The target is a LexA repressor DNA-binding domain-containing protein from Bacillus.

Target sequence: MRKITERQFETLQVIENYINEKGFAPTYRELMNMLGLTSPSTVKGLLDALKRKEYVTWEAGSPRTLKVIK

Starting antibody Fv, numbered sequentially along each chain: VH: QVQLVQSGGGVVQPRRSLRLSCAASGFTFSGYSMHWVRQAPGKGLEWVAVIFLGGNNKYYADSVKGRFTVSRDNSKNTLYLQMNSLRAEDTSVYYCARGLVVDGTVSEYAGNLDTWGQGTLVTVSS VL: QPVLTQPPSASGSPGQRVTISCSGSSSISGRAYVNWYQQLPGTAPKLLIYSNNKRPSGVPDRFSGSKSGTSASLAISGLQSEDEAVYYCAAAGGILSARIVFGGGTKLTVL

All structures and binding effects here are computed predictions, not experimental findings.

## Variant 1: heavy Gly31

According to the structural model, aspartate in place of heavy Gly31 leaves binding about the same. Either residue at this CDR-H1 position only grazes target Glu6. Heavy Val106 gains contact with target Ile4, while heavy Val101 loses its backbone hydrogen bond to target Glu6. The change is not kept.

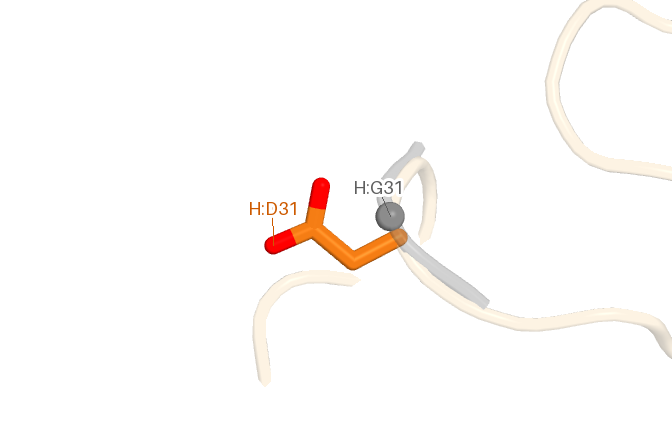
Aspartate (orange) in place of heavy Gly31 (gray), with no target residue (blue in other close-ups) near enough to draw. Throughout, dashed lines are the polar contacts of just the one model drawn; the text follows the consensus of the predictions, so the two can differ.

## Variant 2: heavy Leu53 and Leu100

Glutamate in place of heavy Leu53, with isoleucine in place of heavy Leu100, is a predicted loss for binding. Leu53 rests against target Glu6 and Arg7, whereas Leu100 hardly reaches Glu6. The variant cannot be placed reliably on the target. A new carboxylate near Glu6 may be repelled, but neither change is tested alone, and both are dropped.

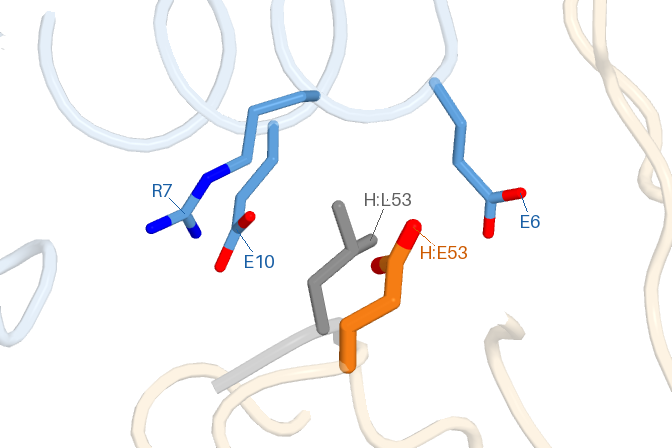
Glutamate in place of heavy Leu53, with target Glu6, Arg7 and Glu10.

## Variant 3: heavy Gly31

With serine in place of heavy Gly31, the computed effect on binding is neutral. Serine, like glycine, only brushes target Glu6, so its hydroxyl apparently finds no useful partner. The starting design remains the best so far.

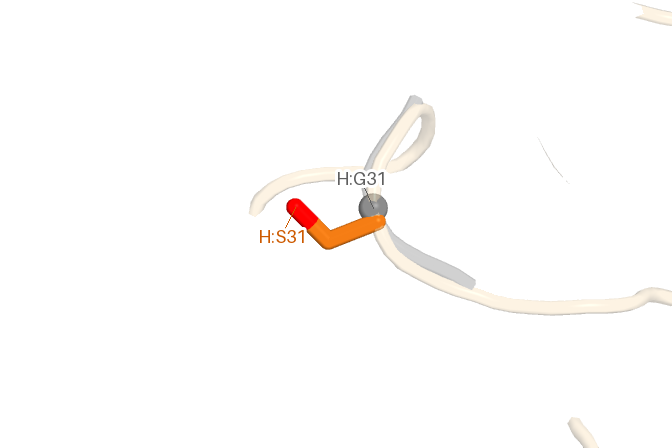
Serine in place of heavy Gly31, with no target residue near enough to draw.

## Variant 4: heavy Val101

Relative to the best design so far, phenylalanine in place of heavy Val101 makes the antibody a better predicted binder. Valine touches target Glu6 and Phe9 and makes a backbone hydrogen bond to Glu6. Phenylalanine gives up that bond but covers both residues and target Thr5 too.

Nearby in CDR-H3, heavy Gly104 gains a backbone-to-backbone hydrogen bond with target Ile4. That bond and the ring's broader surface plausibly outweigh the contacts lost elsewhere, heavy Phe52 with target Phe9 and heavy Leu53 with target Arg7. Phe101 is carried forward.

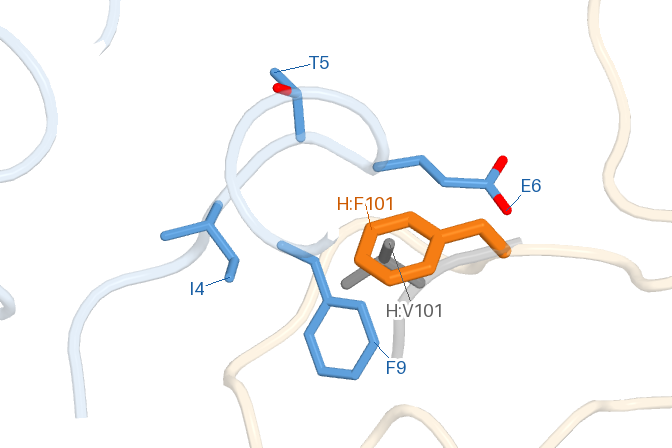
Phenylalanine in place of heavy Val101, with target Ile4, Thr5, Glu6 and Phe9.

## Variant 5: heavy Phe52 and Gly104

With glutamine in place of heavy Phe52 and isoleucine in place of heavy Gly104, we'd expect much weaker binding. Phe52 lies against target Glu10 and Gln13, and Gly104 bonds to the target's Ile4 backbone. No trustworthy complex emerges for the variant. Losing the ring or stiffening the loop could each hurt, and neither change is kept.

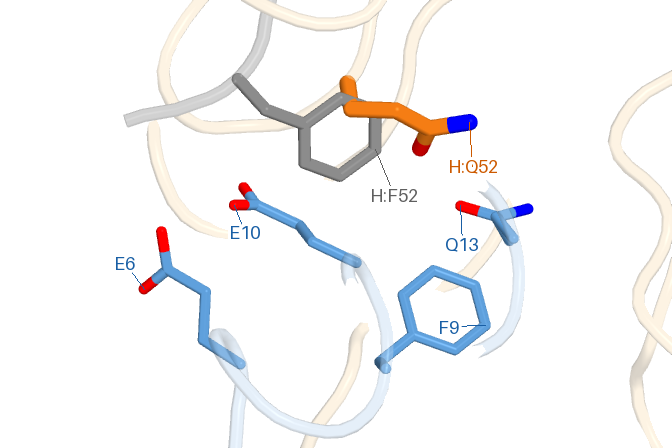
Glutamine in place of heavy Phe52, with target Glu6, Phe9, Glu10 and Gln13.

## Variant 6: heavy Phe101 and light Leu96

In the model, asparagine in place of heavy Phe101, with phenylalanine in place of light Leu96, greatly decreases binding. Both original residues touch target Phe9, and Leu96 also meets target Leu12 and Glu16 and bonds through its backbone to Gln13. The new arrangement is uncertain. Asparagine may supply too little nonpolar surface, or the light chain's new ring may be too bulky. Both are discarded.

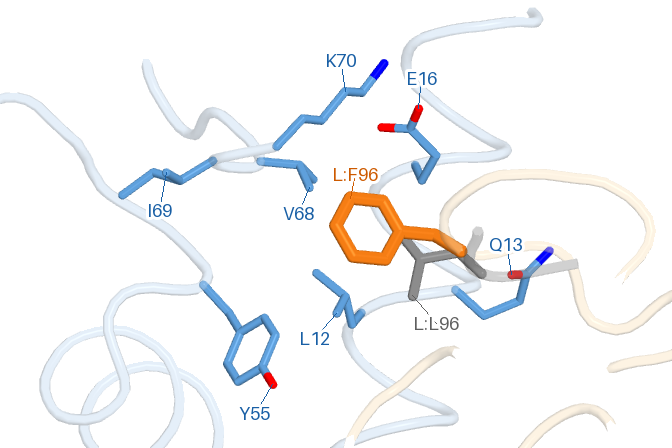
Phenylalanine in place of light Leu96, with target residues including Leu12, Gln13 and Glu16.

## Variant 7: heavy Gly31 and Tyr59

Proline in place of heavy Gly31, with leucine in place of heavy Tyr59, is a modelled loss for binding. Position 31 still only skims target Glu6. Tyr59 leans on target Gln13, but the shorter leucine scarcely reaches Gln13 or Asn17.

Heavy Phe52 regains target Phe9 and light Leu96 picks up target Val68, apparently without compensating. Lost reach at position 59 is a reasonable explanation, though proline could contribute. The pair is dropped.

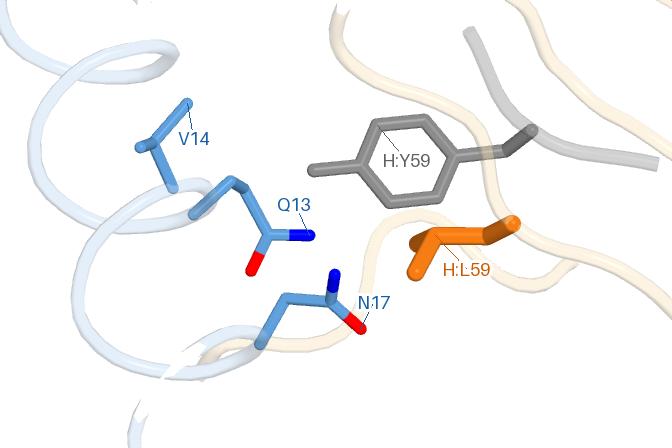
Leucine in place of heavy Tyr59, with target Gln13, Val14 and Asn17.

## Variant 8: heavy Phe52 and Ser107

For tyrosine in place of heavy Phe52 and aspartate in place of heavy Ser107, the predicted effect on binding is favorable. Tyrosine keeps the ring's contacts with target Glu10 and Gln13, adds Glu6, and hydrogen-bonds to Gln13. Heavy Asn56 now meets target Leu35 and Gly36, and heavy Asn57 trades simple contact with target Glu10 for a hydrogen bond.

A ring with a hydroxyl seems well suited to this polar stretch of helix. Neither residue at 107 touches the target consistently, but an indirect contribution cannot be excluded. Both changes are carried forward.

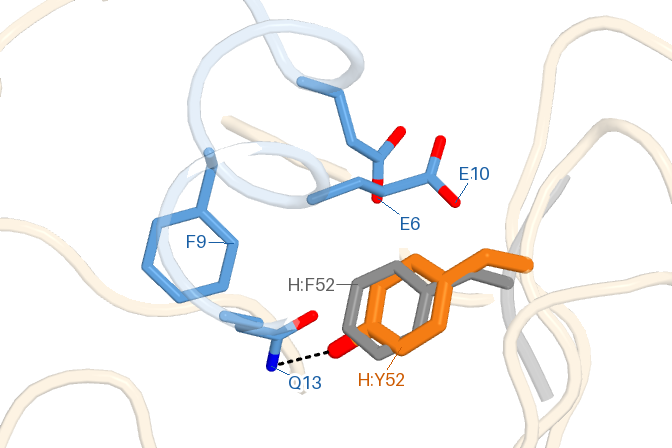
Tyrosine in place of heavy Phe52, with target Glu6, Phe9, Glu10 and Gln13.

## Variant 9: heavy Tyr59

Compared with the best design so far, glutamate in place of heavy Tyr59 makes a far poorer predicted binder. The ring's contact with target Gln13 dwindles to a graze. Heavy Tyr52 loses target Glu6 and its hydrogen bond to Gln13, and heavy Asn57 loses its bond to target Glu10, though they gain contact with target Phe9 and Val14, respectively. Tyr59 may therefore support its CDR-H2 neighbors, and it stays.

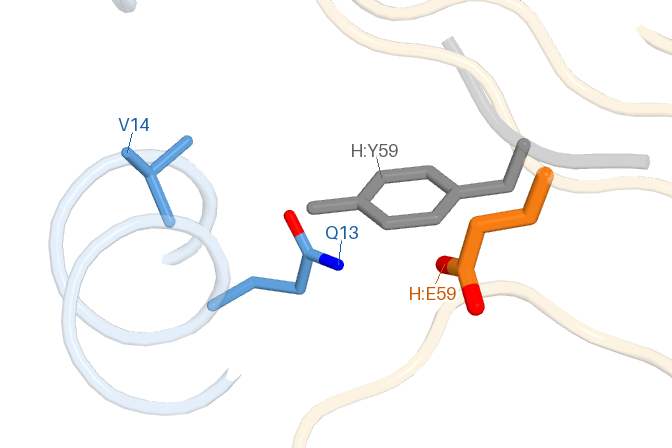
Glutamate in place of heavy Tyr59, with target Gln13 and Val14.

## Variant 10: heavy Tyr59

For isoleucine in place of heavy Tyr59, we'd expect binding to be much weaker than in the best design so far. Isoleucine loses target Gln13 and finds no lasting partner. Heavy Tyr52 again loses target Glu6, although heavy Asn57 settles against target Glu10. Since both charged and nonpolar replacements fare badly, the ring's reach and shape probably matter. Tyr59 is retained.

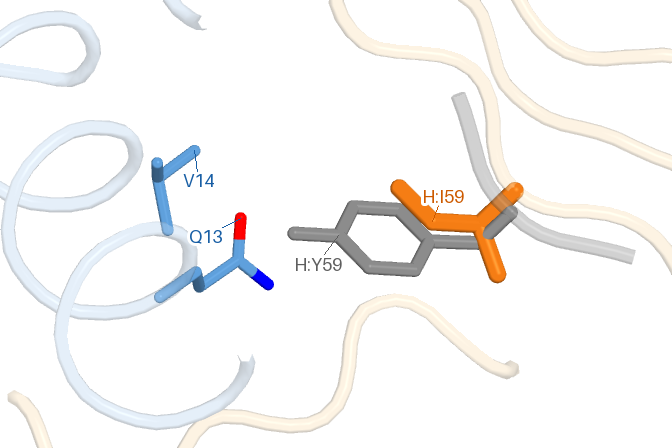
Isoleucine in place of heavy Tyr59, with target Gln13 and Val14.

## Variant 11: heavy Asn57 and Tyr109

According to the model, aspartate in place of heavy Asn57, with arginine in place of heavy Tyr109, sharply decreases binding. Asn57 hydrogen-bonds to target Glu10 and Gln13, and Tyr109 touches target Phe9. The variant has no dependable bound structure. Aspartate would swap a hydrogen bond donor for a negative charge beside Glu10, and arginine would bring charge to a nonpolar contact. Either could be responsible, and neither is kept.

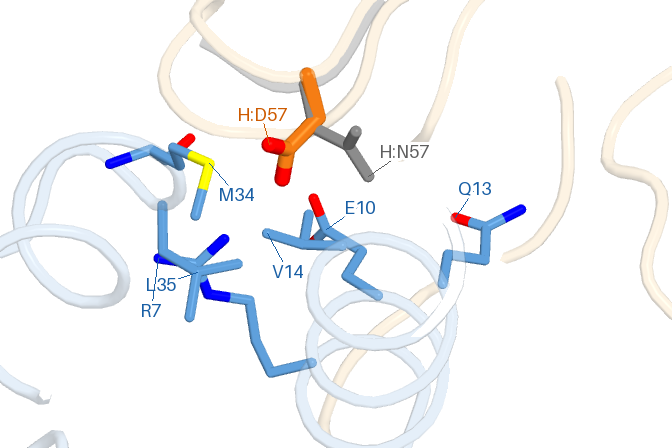
Aspartate in place of heavy Asn57, laid onto the earlier design's pose, with target residues including Glu10, Gln13 and Val14.

## Variant 12: heavy Tyr52

Threonine in place of heavy Tyr52 is a large predicted loss for binding. Tyrosine spans target Glu6, Glu10 and Gln13, while threonine touches and hydrogen-bonds to Glu10 alone. Heavy Asn57 exchanges its bond to target Gln13 for one to the Met34 backbone, and heavy Tyr59 gains contact with target Asn17. A hydroxyl without the ring appears insufficient, so Tyr52 stays.

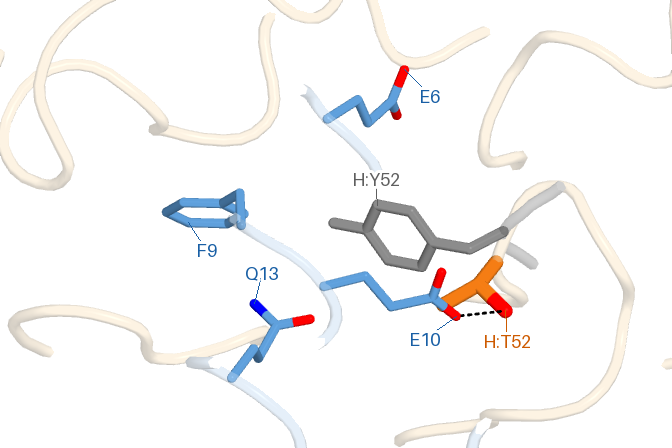
Threonine in place of heavy Tyr52, with target Glu6, Phe9, Glu10 and Gln13.

## Variant 13: heavy Val106

With isoleucine in place of heavy Val106, the computed effect on binding is favorable. Isoleucine preserves valine's contact with target Tyr55 and also reaches target Lys70, which light Ile95 now touches too. Lysine has a long hydrocarbon stem, so the extra carbon plausibly extends a nonpolar patch. Ile106 is carried forward.

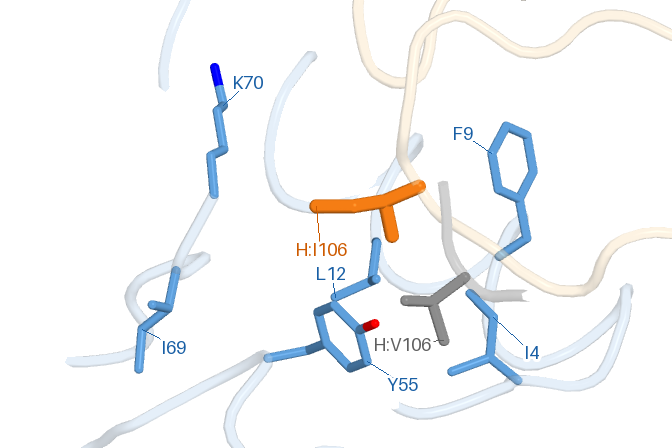
Isoleucine in place of heavy Val106, with the old binder laid onto the new pose and target residues including Tyr55 and Lys70.

## Variant 14: heavy Gly31 and Gly104

Relative to the best design so far, glutamate in place of heavy Gly31 and isoleucine in place of heavy Gly104 make a poorer predicted binder. Position 31 still only grazes target Glu6, and position 104 keeps its backbone bond with target Ile4.

Heavy Asn57 gains contact with target Glu10 and Val14, but heavy Asn56 loses target Leu35, and light Lys54 approaches target Lys3. Repulsion between the lysines may contribute, though the contacts do not single out either change. Both are dropped.

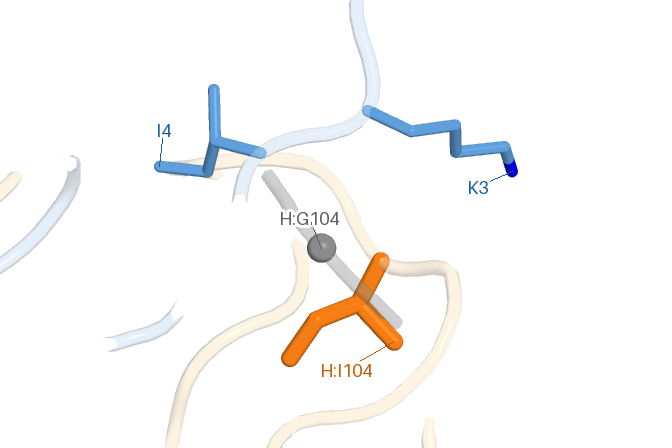
Isoleucine in place of heavy Gly104, with target Lys3 and Ile4.

## Variant 15: heavy Ile106

With aspartate in place of heavy Ile106, we'd expect far weaker binding. Isoleucine sits against target Tyr55 and Lys70, whereas the variant yields no convincing placement. Although aspartate could in principle pair with that lysine, the site seems to prefer nonpolar bulk, perhaps because stripping water from a carboxylate is costly. Ile106 stays.

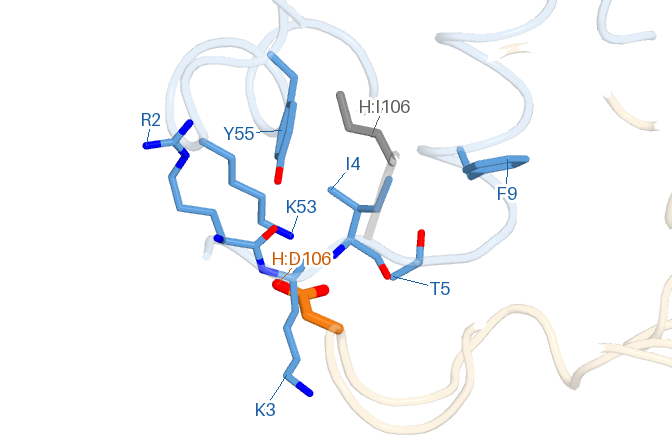
Aspartate in place of heavy Ile106, laid onto the earlier design's pose, with target residues including Ile4, Phe9 and Tyr55.

## What the predictions favor

The best design overall is variant 13, which combines heavy Tyr52, Phe101, Ile106 and Asp107. It is predicted to bind far better than the starting antibody, and its interface is modelled with confidence.

Final sequence: VH: QVQLVQSGGGVVQPRRSLRLSCAASGFTFSGYSMHWVRQAPGKGLEWVAVIYLGGNNKYYADSVKGRFTVSRDNSKNTLYLQMNSLRAEDTSVYYCARGLFVDGTIDEYAGNLDTWGQGTLVTVSS VL: QPVLTQPPSASGSPGQRVTISCSGSSSISGRAYVNWYQQLPGTAPKLLIYSNNKRPSGVPDRFSGSKSGTSASLAISGLQSEDEAVYYCAAAGGILSARIVFGGGTKLTVL

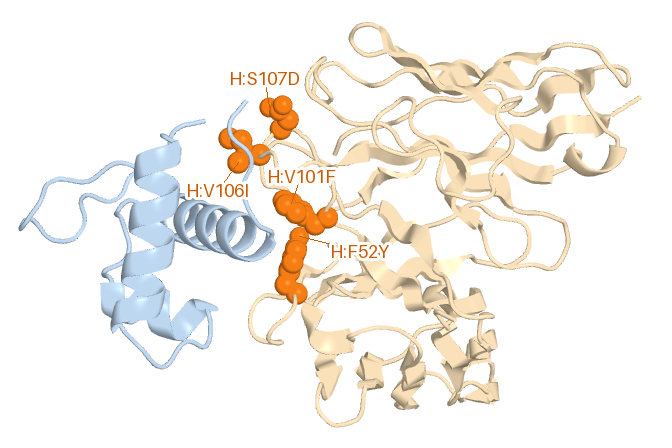
The final complex, with the target pale blue, the binder pale orange and the changed side chains as orange spheres.

Along the target helix from Glu6 to Asn17, the predictions favor rings and neutral hydrogen-bonding groups. Heavy Tyr52 covers target Glu6, Glu10 and Gln13, heavy Tyr59 meets target Gln13 and bonds to Asn17, and heavy Asn57 bonds to target Glu10 and Gln13. Heavy Leu53 and Asn56 add flanking contacts.

Elsewhere they favor fitted nonpolar side chains: an aromatic at heavy 101 over target Ile4, Thr5, Glu6 and Phe9, isoleucine at heavy 106 against target Tyr55 and Lys70, and light Ile95 and Leu96 against target Lys70, Phe9 and Leu12. Heavy Gly104, bonded to the target backbone, is best left alone, and heavy 31 shows no benefit from substitution.

The clearest things to avoid are removing the ring at heavy 52 or 59 and putting an acid at heavy 106. Acids at heavy 53 or 57, arginine at heavy 109, a small polar residue at heavy 101, and extra bulk at heavy 104 or light 96 also look unfavorable, though that evidence comes only from paired changes.